Student: How does an antibody grip a mostly helical surface where hydrophobic side chains lie among acidic and basic ones? The target is a Nocardiaceae deazaflavin-dependent oxidoreductase, possibly one domain of it: MLGPIGAPVILLTTTGRKSGQPRTQPLLYVHDGDTLYVIGSNFGQAHHPAWTGNLLAEPRATVAIAGERIRVRATPVTEEAVKESVFARFVEITGAYAAYRDRTTRDLRIFALTRD

The starting antibody Fv is: VH: QVQLVQSGGEVKKPGASVKVSCKASGYTSTYYLDSWVRQAPGQGLEWMGWIALYNGRTNYEQKFQGRVTMTTDTSTGTAYMELRSLTSDDTAVYYCARRYFGTKKKSSNYGIQVWGQGTTVTVSS VL: DIQLTQSPDSLAVSLGERATINCKSSQSLFFGPILKFELAWYQQKPGQPPKLLIYWTDKRASGVPDRFSGSGSGTDFTLTISSLQAEDVAVYYCQQDFFNIMTFGGGTKVDIK

The predicted pose of the binder on its target:
Amino acid sequence: MLGPIGAPVILLTTTGRKSGQPRTQPLLYVHDGDTLYVIGSNFGQAHHPAWTGNLLAEPRATVAIAGERIRVRATPVTEEAVKESVFARFVEITGAYAAYRDRTTRDLRIFALTRD
Amino acid sequence: QVQLVQSGGEVKKPGASVKVSCKASGYTSTYYLDSWVRQAPGQGLEWMGWIALYNGRTNYEQKFQGRVTMTTDTSTGTAYMELRSLTSDDTAVYYCARRYFGTKKKSSNYGIQVWGQGTTVTVSS
Amino acid sequence: DIQLTQSPDSLAVSLGERATINCKSSQSLFFGPILKFELAWYQQKPGQPPKLLIYWTDKRASGVPDRFSGSGSGTDFTLTISSLQAEDVAVYYCQQDFFNIMTFGGGTKVDIK
């Protein structure tokens, strides 16, 4: 997946829900103060990305950002007003998120990542 | 139907500034991204940057960094673009263009369907 | 930075004939396996703002006649007017907004032969 124009990307390592093994993937993110947000768009496909299910099962994770590794705890964002404002921040990065939203009926999972 | 109405044309001297307004008529929403695009006489379209109305965040094209300021007045639904240190190369028609980018589905907002009528700025000595 | 190169710069086509306009991107505009690229086409007549014709490579905007169609992928995109009408005399621009940074092609002027 592309982030070629210096788009803000982290490496998120989650615990595989079935395997118990570390799973690492690059994700676009937004921040609000010290809180990072990530969104499970999966290009608008019907299935949630596996990493979102991993975080629901084991909310402790690791983020690599700007050469630093940070232990974080993931919290699902459930409040609708917060989901709306965070989603708008992702669309500021790329309009593709609006297209992903329109291609699926599932709610796109958003997680707040805070230092553990 | 949303219409974008821009402020009237202006004649400026080199070194001056110009501030162009763009007001939405009709329905307003906080989740719009307004782009400014200019077109010099006989030339193509040149993107200058955007402003997100809901939070005032901006992204300026590198050529205009330091010379352009985009602002909003959410109470009136108005976006502003100010261009400073004008030269004759800044003579153009300036357009505002609006795109919805909120959480609600709005099929009409793929691509830029809503454009202002344009504001002619002439910079002459 | 992404650059869009249109060809030809100008085109003269007889009424009722096909007009074909090309747009080439300096980088691939691929956005994943399901979604089409955010490549749009605009029509502009003198003294008017641009009018959206095609978005997402091949989707016609509301009210745009069936004679307008778009196609392409990767770096190569095409606007086709299947049967040119008198009202189609205009300048046509391709445009992308990759990461909300807009780039326009240089334009193609279409005239009646």
């Amino acid at each position: 997946m592309l982030g070629p124009i210096g788009a803000p990307v982290i490496l998120l390592t989650t615990t595989g829900r079935k395997s118990g093994q570390p799973r690492t993937q690059p994700l676009l993110y937004v921040h609000d103060g010290d809180t990072l947000y990530v969104i499970g768009s999966n290009f608008g496909q019907a299935h949630h990305p596996a990493w979102t299910g991993n975080l629901l099962a084991e909310p402790r994770a690791t983020v690599a950002i700007a050469g630093e590794r940070i232990r974080v705890r993931a919290t699902p964002v459930t409040e609708e007003a917060v989901k709306e404002s965070v989603f708008a921040r992702f669309v500021e990065i790329t309009g593709a998120y609006a297209a992903y939203r329109d291609r699926t009926t599932r709610d796109l999972r958003i997680f707040a990542l805070t230092r553990d | 139907q949303v219409q974008l109405v821009q402020s009237g044309g202006e004649v400026k001297k080199p070194g001056a500034s110009v501030k162009v307004s763009c007001k939405a008529s009709g329905y307003t929403s906080t989740y719009y991204l307004d782009s400014w695009v200019r077109q010099a006489p006989g030339q193509g379209l040149e993107w200058m940057g955007w402003i997100a109305l809901y939070n005032g965040r901006t992204n300026y094209e590198q050529k205009f960094q330091g010379r352009v300021t985009m602002t909003t007045d959410t109470s009136t639904g108005t976006a502003y673009m100010e261009l400073r240190s004008l030269t004759s190369d800044d003579t153009a028609v300036y357009y505002c263009a609006r795109r919805y980018f909120g959480t609600k589905k709005k099929s009409s907002n793929y691509g830029i369907q809503v454009w202002g009528q344009g504001t002619t700025v002439t910079v002459s000595s | 930075d992404i650059q869009l190169t249109q060809s030809p710069d100008s085109l003269a086509v007889s009424l009722g004939e096909r007009a074909t306009i090309n747009c080439k991107s300096s980088q691939s505009l691929f956005f994943g396996p399901i979604l089409k690229f955010e490549l749009a086409w605009y029509q502009q007549k003198p003294g008017q703002p641009p009018k959206l014709l095609i978005y997402w490579t091949d989707k016609r905007a509301s009210g745009v006649p069936d004679r307008f169609s778009g196609s392409g992928s990767g770096t190569d995109f095409t606007l086709t007017i299947s049967s040119l009408q008198a009202e189609d005399v205009a300048v046509y621009y391709c445009q992308q907004d990759f990461f909300n940074i807009m780039t326009f092609g240089g334009g193609t002027k279409v005239d009646i032969k």

Tutor: It must cover the hydrophobic patches without stranding nearby charges. Every structure and effect we discuss comes from a computer model, not a measurement. Numbering is sequential along each chain, and residues with no heavy-chain or light-chain label are the target's.

Student: What happens with light-chain leucine in place of Phe31, valine in place of Lys36 and leucine in place of Phe98?

Tutor: That variant is predicted to bind worse. Light-chain Leu31 meets Pro4 and light-chain Leu98 hydrogen-bonds to Thr94 through backbone, but heavy-chain Tyr110 loses Ala99 and its hydrogen bond to Asp102. Those losses may outweigh the gains.

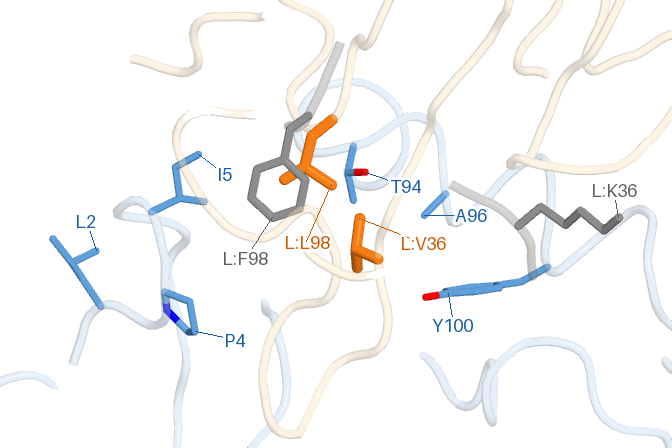
Light-chain leucine in place of Phe98 and valine in place of Lys36, near Thr94 and Tyr100, with old side chains gray, new ones orange and target residues blue. Dashes in these pictures mark polar contacts in a single prediction; only those that persist from model to model count as bonds in the text.

Student: And heavy-chain lysine in place of Ala52, with light-chain tyrosine in place of Phe99?

Tutor: The modelled interaction gets weaker, with no reliable pose. Light-chain Phe99 ordinarily rests against Pro4, Ile5, Ala7 and Ile93, a nonpolar patch that may resist a hydroxyl, though the lysine could equally be responsible.

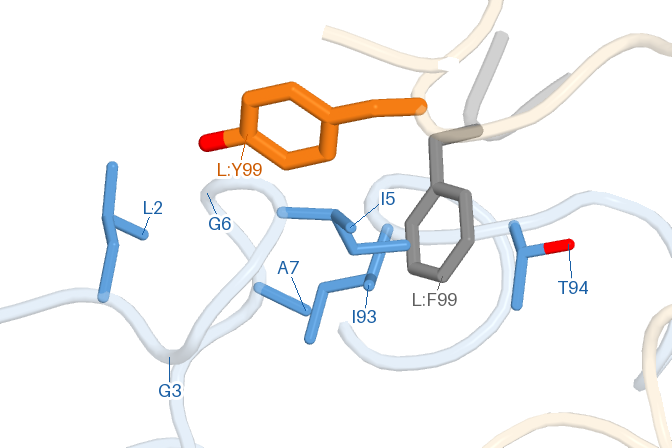
Light-chain tyrosine in place of Phe99, near Ile5, Ala7 and Ile93.

Student: Consider heavy-chain aspartate in place of Lys105, plus light-chain lysine in place of Gly32 and arginine in place of Glu38.

Tutor: These are expected to reduce affinity sharply, and the placement becomes uncertain. Heavy-chain Lys105 starts against Arg101, so aspartate might seem suitable, but Asp102 is nearby too. Three simultaneous charge changes obscure the cause.

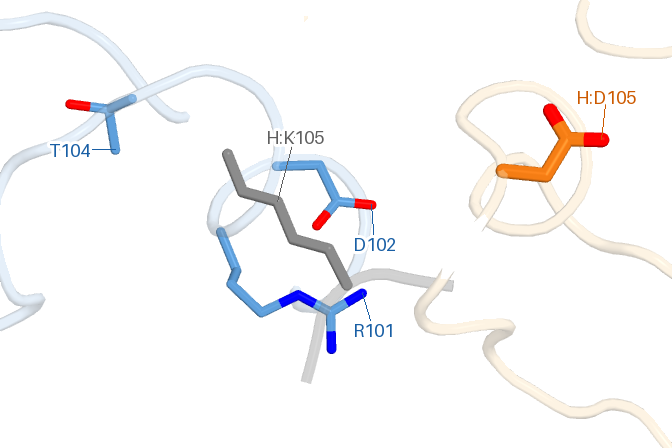
Heavy-chain aspartate in place of Lys105, overlaid on the working design's pose near Arg101 and Asp102.

Student: What about heavy-chain glycine in place of Asn55 and lysine in place of Arg57, with light-chain asparagine in place of Phe31?

Tutor: This is predicted to impair binding. The antibody shifts, and heavy-chain positions 54 and 55 both lose hydrogen bonds to Glu92, which the lysine only grazes. A new bond from light-chain Asn31 to Thr94 apparently cannot compensate.

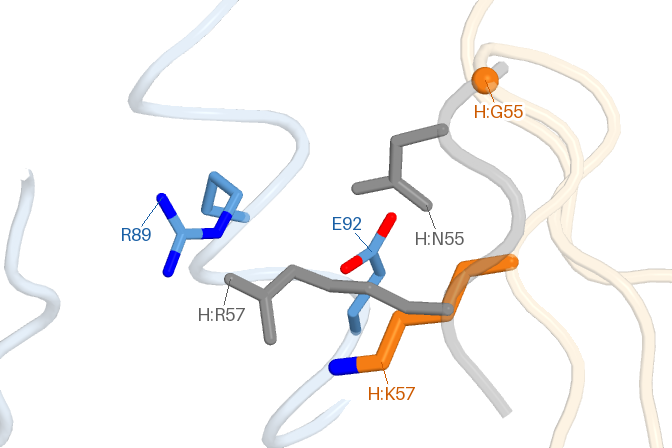
Heavy-chain lysine in place of Arg57 and glycine in place of Asn55, near Arg89 and Glu92.

Student: Take heavy-chain leucine in place of Thr103, with light-chain valine in place of Phe98 and leucine in place of Asn100.

Tutor: Predicted binding is about the same. Heavy-chain Leu103 adds Lys83 to threonine's contacts with Glu84 and Phe87. Light-chain Leu100 trades hydrogen bonds to the Val91 and Glu92 backbone for packing. Gains and losses may cancel.

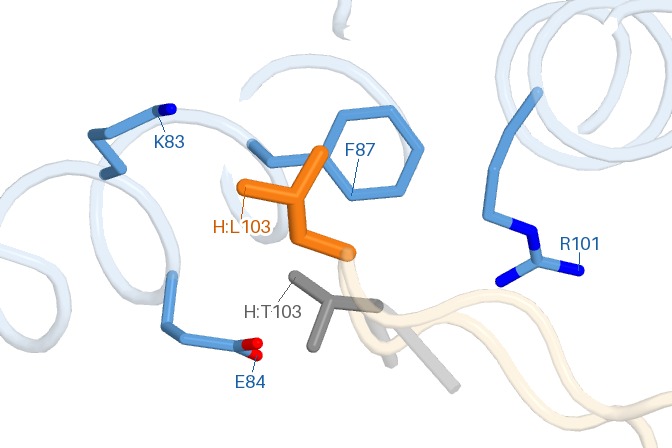
Heavy-chain leucine in place of Thr103, near Lys83, Glu84 and Phe87.

Student: How about heavy-chain leucine in place of Asn55 and light-chain alanine in place of Glu38?

Tutor: The variant is predicted to bind far worse and has no dependable pose. Leucine cannot supply asparagine's hydrogen bond to Glu92, a plausible cause, although the alanine's share is unknown.

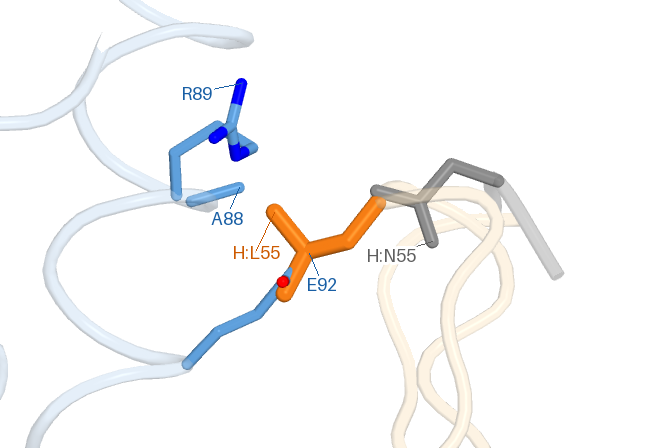
Heavy-chain leucine in place of Asn55, overlaid on the working design's pose near Arg89 and Glu92.

Student: And light-chain serine in place of Phe30, with threonine in place of Asn100?

Tutor: The pair is expected to reduce affinity. The serine, like its predecessor, makes no lasting contact. Threonine touches Glu92 and Thr94 without asparagine's hydrogen bonds, and the antibody shifts. Since the leucine variant tolerates losing those bonds, their loss seems an incomplete explanation.

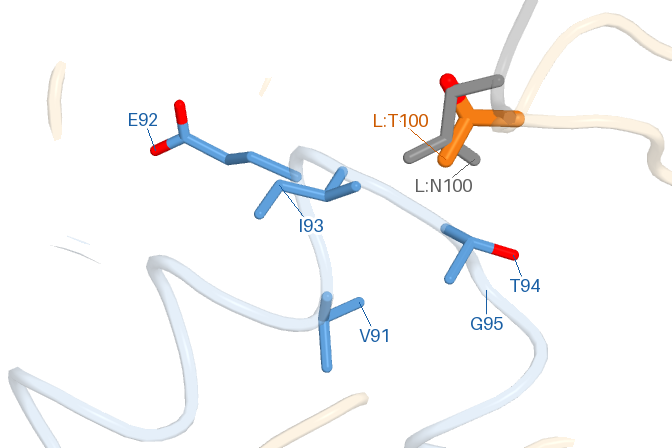
Light-chain threonine in place of Asn100, near Val91, Glu92 and Thr94.

Student: What of light-chain valine in place of Ile34 and isoleucine in place of Phe98?

Tutor: Expected affinity barely moves. The shorter valine keeps Arg103 but loses Gln45, while isoleucine gains a backbone hydrogen bond to Thr94. Both positions seem to tolerate these hydrophobic swaps.

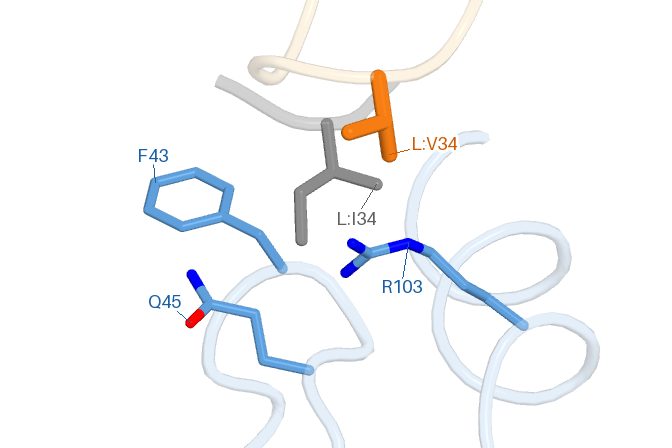
Light-chain valine in place of Ile34, near Gln45 and Arg103.

Student: Suppose that light-chain valine in place of Ile34 accompanies light-chain glutamate in place of Asn100 and heavy-chain asparagine in place of Phe101.

Tutor: The modelled interaction gets much weaker, without a trustworthy pose. Having just seen valine tolerated, I suspect the others. Heavy-chain Phe101's ring no longer covers Ala88 and Val91, and glutamate would bring negative charge toward Glu92 and backbone carbonyls.

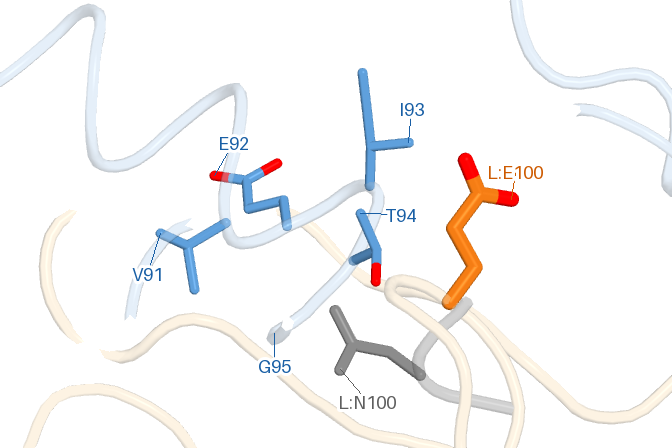
Light-chain glutamate in place of Asn100, overlaid on the working design's pose near Val91 and Glu92.

Student: And light-chain arginine in place of Ile34, with aspartate in place of Phe98?

Tutor: They are predicted to impair binding severely, leaving the pose unresolved. The arginine could repel Arg103, which isoleucine touches, and the aspartate would lie near hydrophobic Pro4 and Ile5. The start remains the working design.

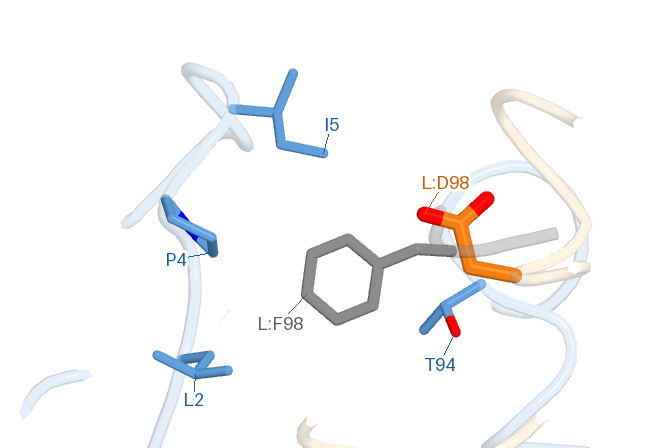
Light-chain aspartate in place of Phe98, overlaid on the working design's pose near Pro4 and Ile5.

Student: What about heavy-chain lysine in place of Arg57 and isoleucine in place of Thr103?

Tutor: These are expected to enhance affinity, and this becomes the working design. The pose shifts, and where arginine crowds the like-charged Arg89, lysine forms a salt bridge with Glu92. Isoleucine extends threonine's packing to Lys83. Neither earns sole credit: the lysine also appears in a variant predicted to bind worse, and leucine makes similar contacts without net gain.

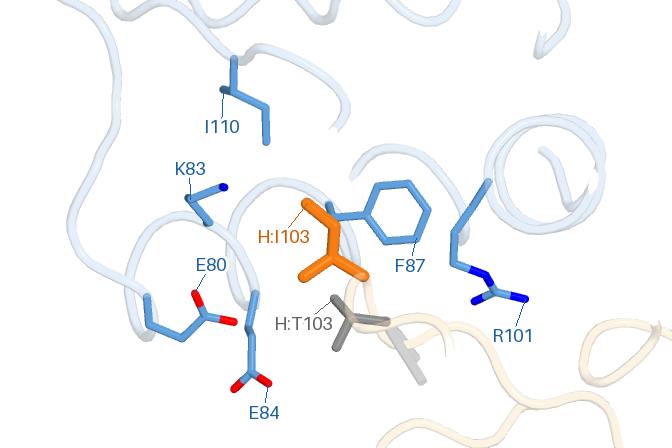
Heavy-chain isoleucine in place of Thr103, near Lys83, Glu84 and Phe87.

Student: From there, how do light-chain glycine in place of Pro33 and tryptophan in place of Phe99 fare?

Tutor: The modelled interaction is essentially unchanged, so neither is kept. Glycine gives up proline's contact with Pro26. Tryptophan retains Ile93 and Thr94 while exchanging Ile5 and Ala7 for Pro4, suggesting room for a larger ring.

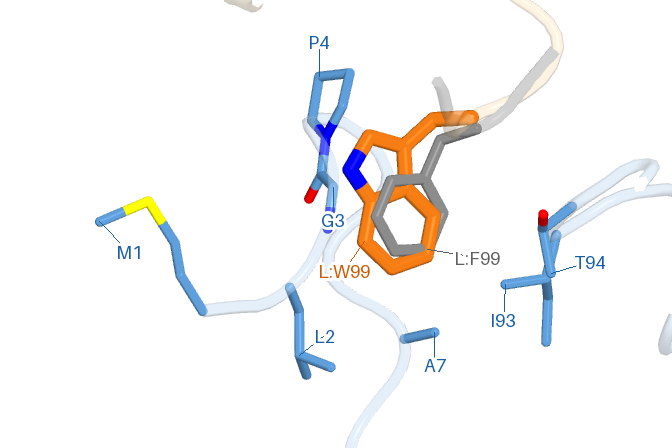
Light-chain tryptophan in place of Phe99, near Pro4, Ile93 and Thr94.

Student: Consider heavy-chain arginine in place of Lys57 and phenylalanine in place of Tyr110, with light-chain alanine in place of Phe30.

Tutor: This variant is predicted to bind much worse. Arginine keeps the Glu92 salt bridge but again approaches Arg89. The new phenylalanine packs against Asp102, while alanine loses the Phe43 contact that light-chain Phe30 makes in the working design. The pose shifts, and both repulsion and lost packing may contribute.

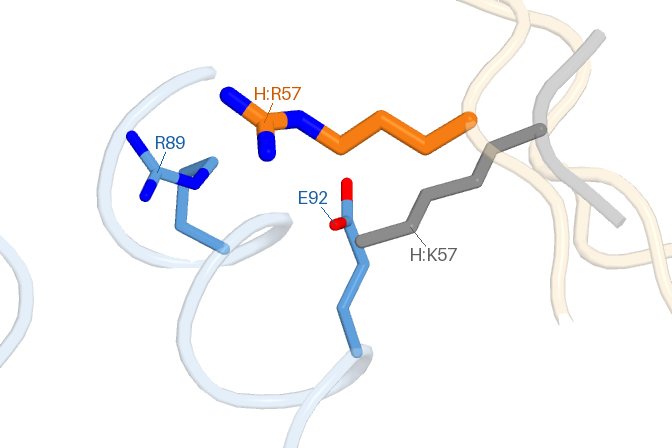
Heavy-chain arginine in place of Lys57, near Arg89 and Glu92.

Student: And heavy-chain methionine in place of Leu33, proline in place of Lys105 and methionine in place of Ile112?

Tutor: Together they are predicted to improve binding, and all join the working design. Proline keeps Arg101 but loses lysine's hydrogen bonds to the Asp102 and Thr104 backbone. Heavy-chain Met33 only brushes Glu92, and heavy-chain Met112 has no persistent contact. The contacts don't explain the gain, though proline might stiffen the loop.

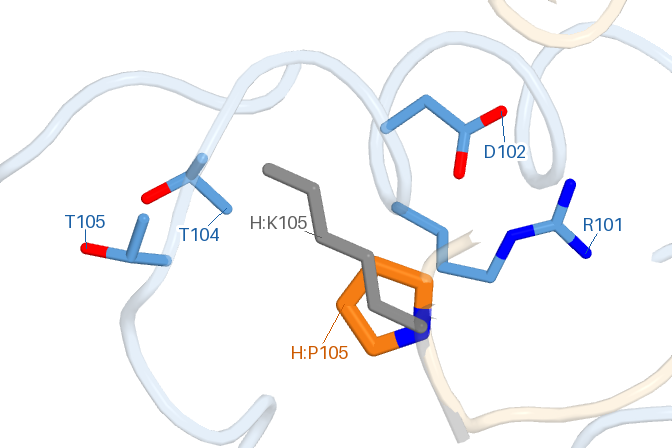
Heavy-chain proline in place of Lys105, near Arg101, Asp102 and Thr104.

Student: What about heavy-chain serine in place of Gly102 and light-chain aspartate in place of Glu38?

Tutor: The modelled interaction gets stronger, and both mutations are kept. Serine exchanges glycine's backbone hydrogen bond to Arg101 for a bond to Glu84, a natural partner for a hydroxyl, and heavy-chain Phe101 gains Phe87. The shorter aspartate loses a marginal contact with Arg103. Either mutation could contribute.

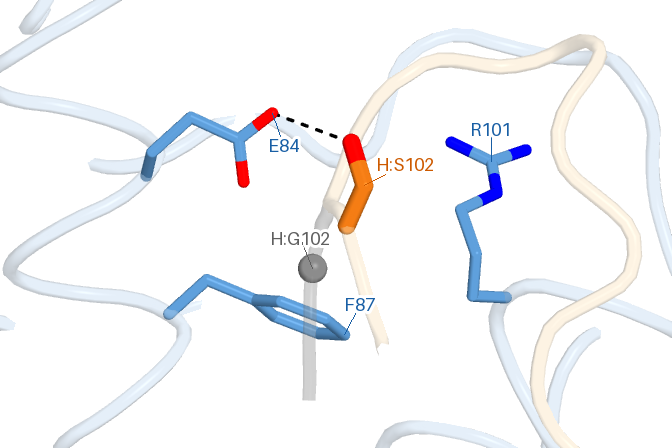
Heavy-chain serine in place of Gly102, near Glu84, Phe87 and Arg101.

Student: Which design comes out best overall?

Tutor: That one, with a confidently modelled interface and far better predicted binding than the start: VH: QVQLVQSGGEVKKPGASVKVSCKASGYTSTYYMDSWVRQAPGQGLEWMGWIALYNGKTNYEQKFQGRVTMTTDTSTGTAYMELRSLTSDDTAVYYCARRYFSIKPKSSNYGMQVWGQGTTVTVSS VL: DIQLTQSPDSLAVSLGERATINCKSSQSLFFGPILKFDLAWYQQKPGQPPKLLIYWTDKRASGVPDRFSGSGSGTDFTLTISSLQAEDVAVYYCQQDFFNIMTFGGGTKVDIK

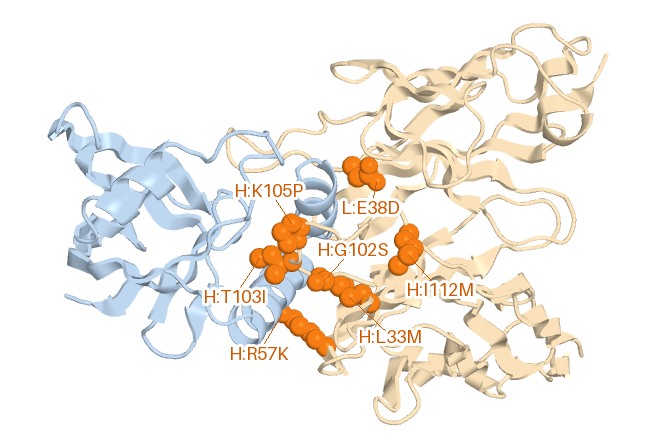
The whole final complex, with the target pale blue, the binder pale orange and side chains that differ from the start as orange spheres.

Student: So what does this target want?

Tutor: The predictions favor polar partners for its acids: heavy-chain Tyr54, Asn55 and Lys57 around Glu92, and heavy-chain Ser102 at Glu84. Alongside, they favor hydrophobic side chains, with heavy-chain Phe101 and Ile103 covering Phe87 and its neighbors, while heavy-chain Pro105 lies against Arg101.

They also favor light-chain aromatic rings at 31 and 99 for the patch around Ile5 and Ala7, and at 30 for Phe43. Light-chain Ile34 and Leu35 cover Leu28, and light-chain Asn100 hydrogen-bonds to the backbone around Glu92.

Because the mutations come in groups, the warnings are inferences: avoid stripping Glu92 of hydrogen bonds, putting arginine beside Arg89, replacing heavy-chain Phe101 with a small polar residue, or placing charges at light-chain positions 34, 98 and 100.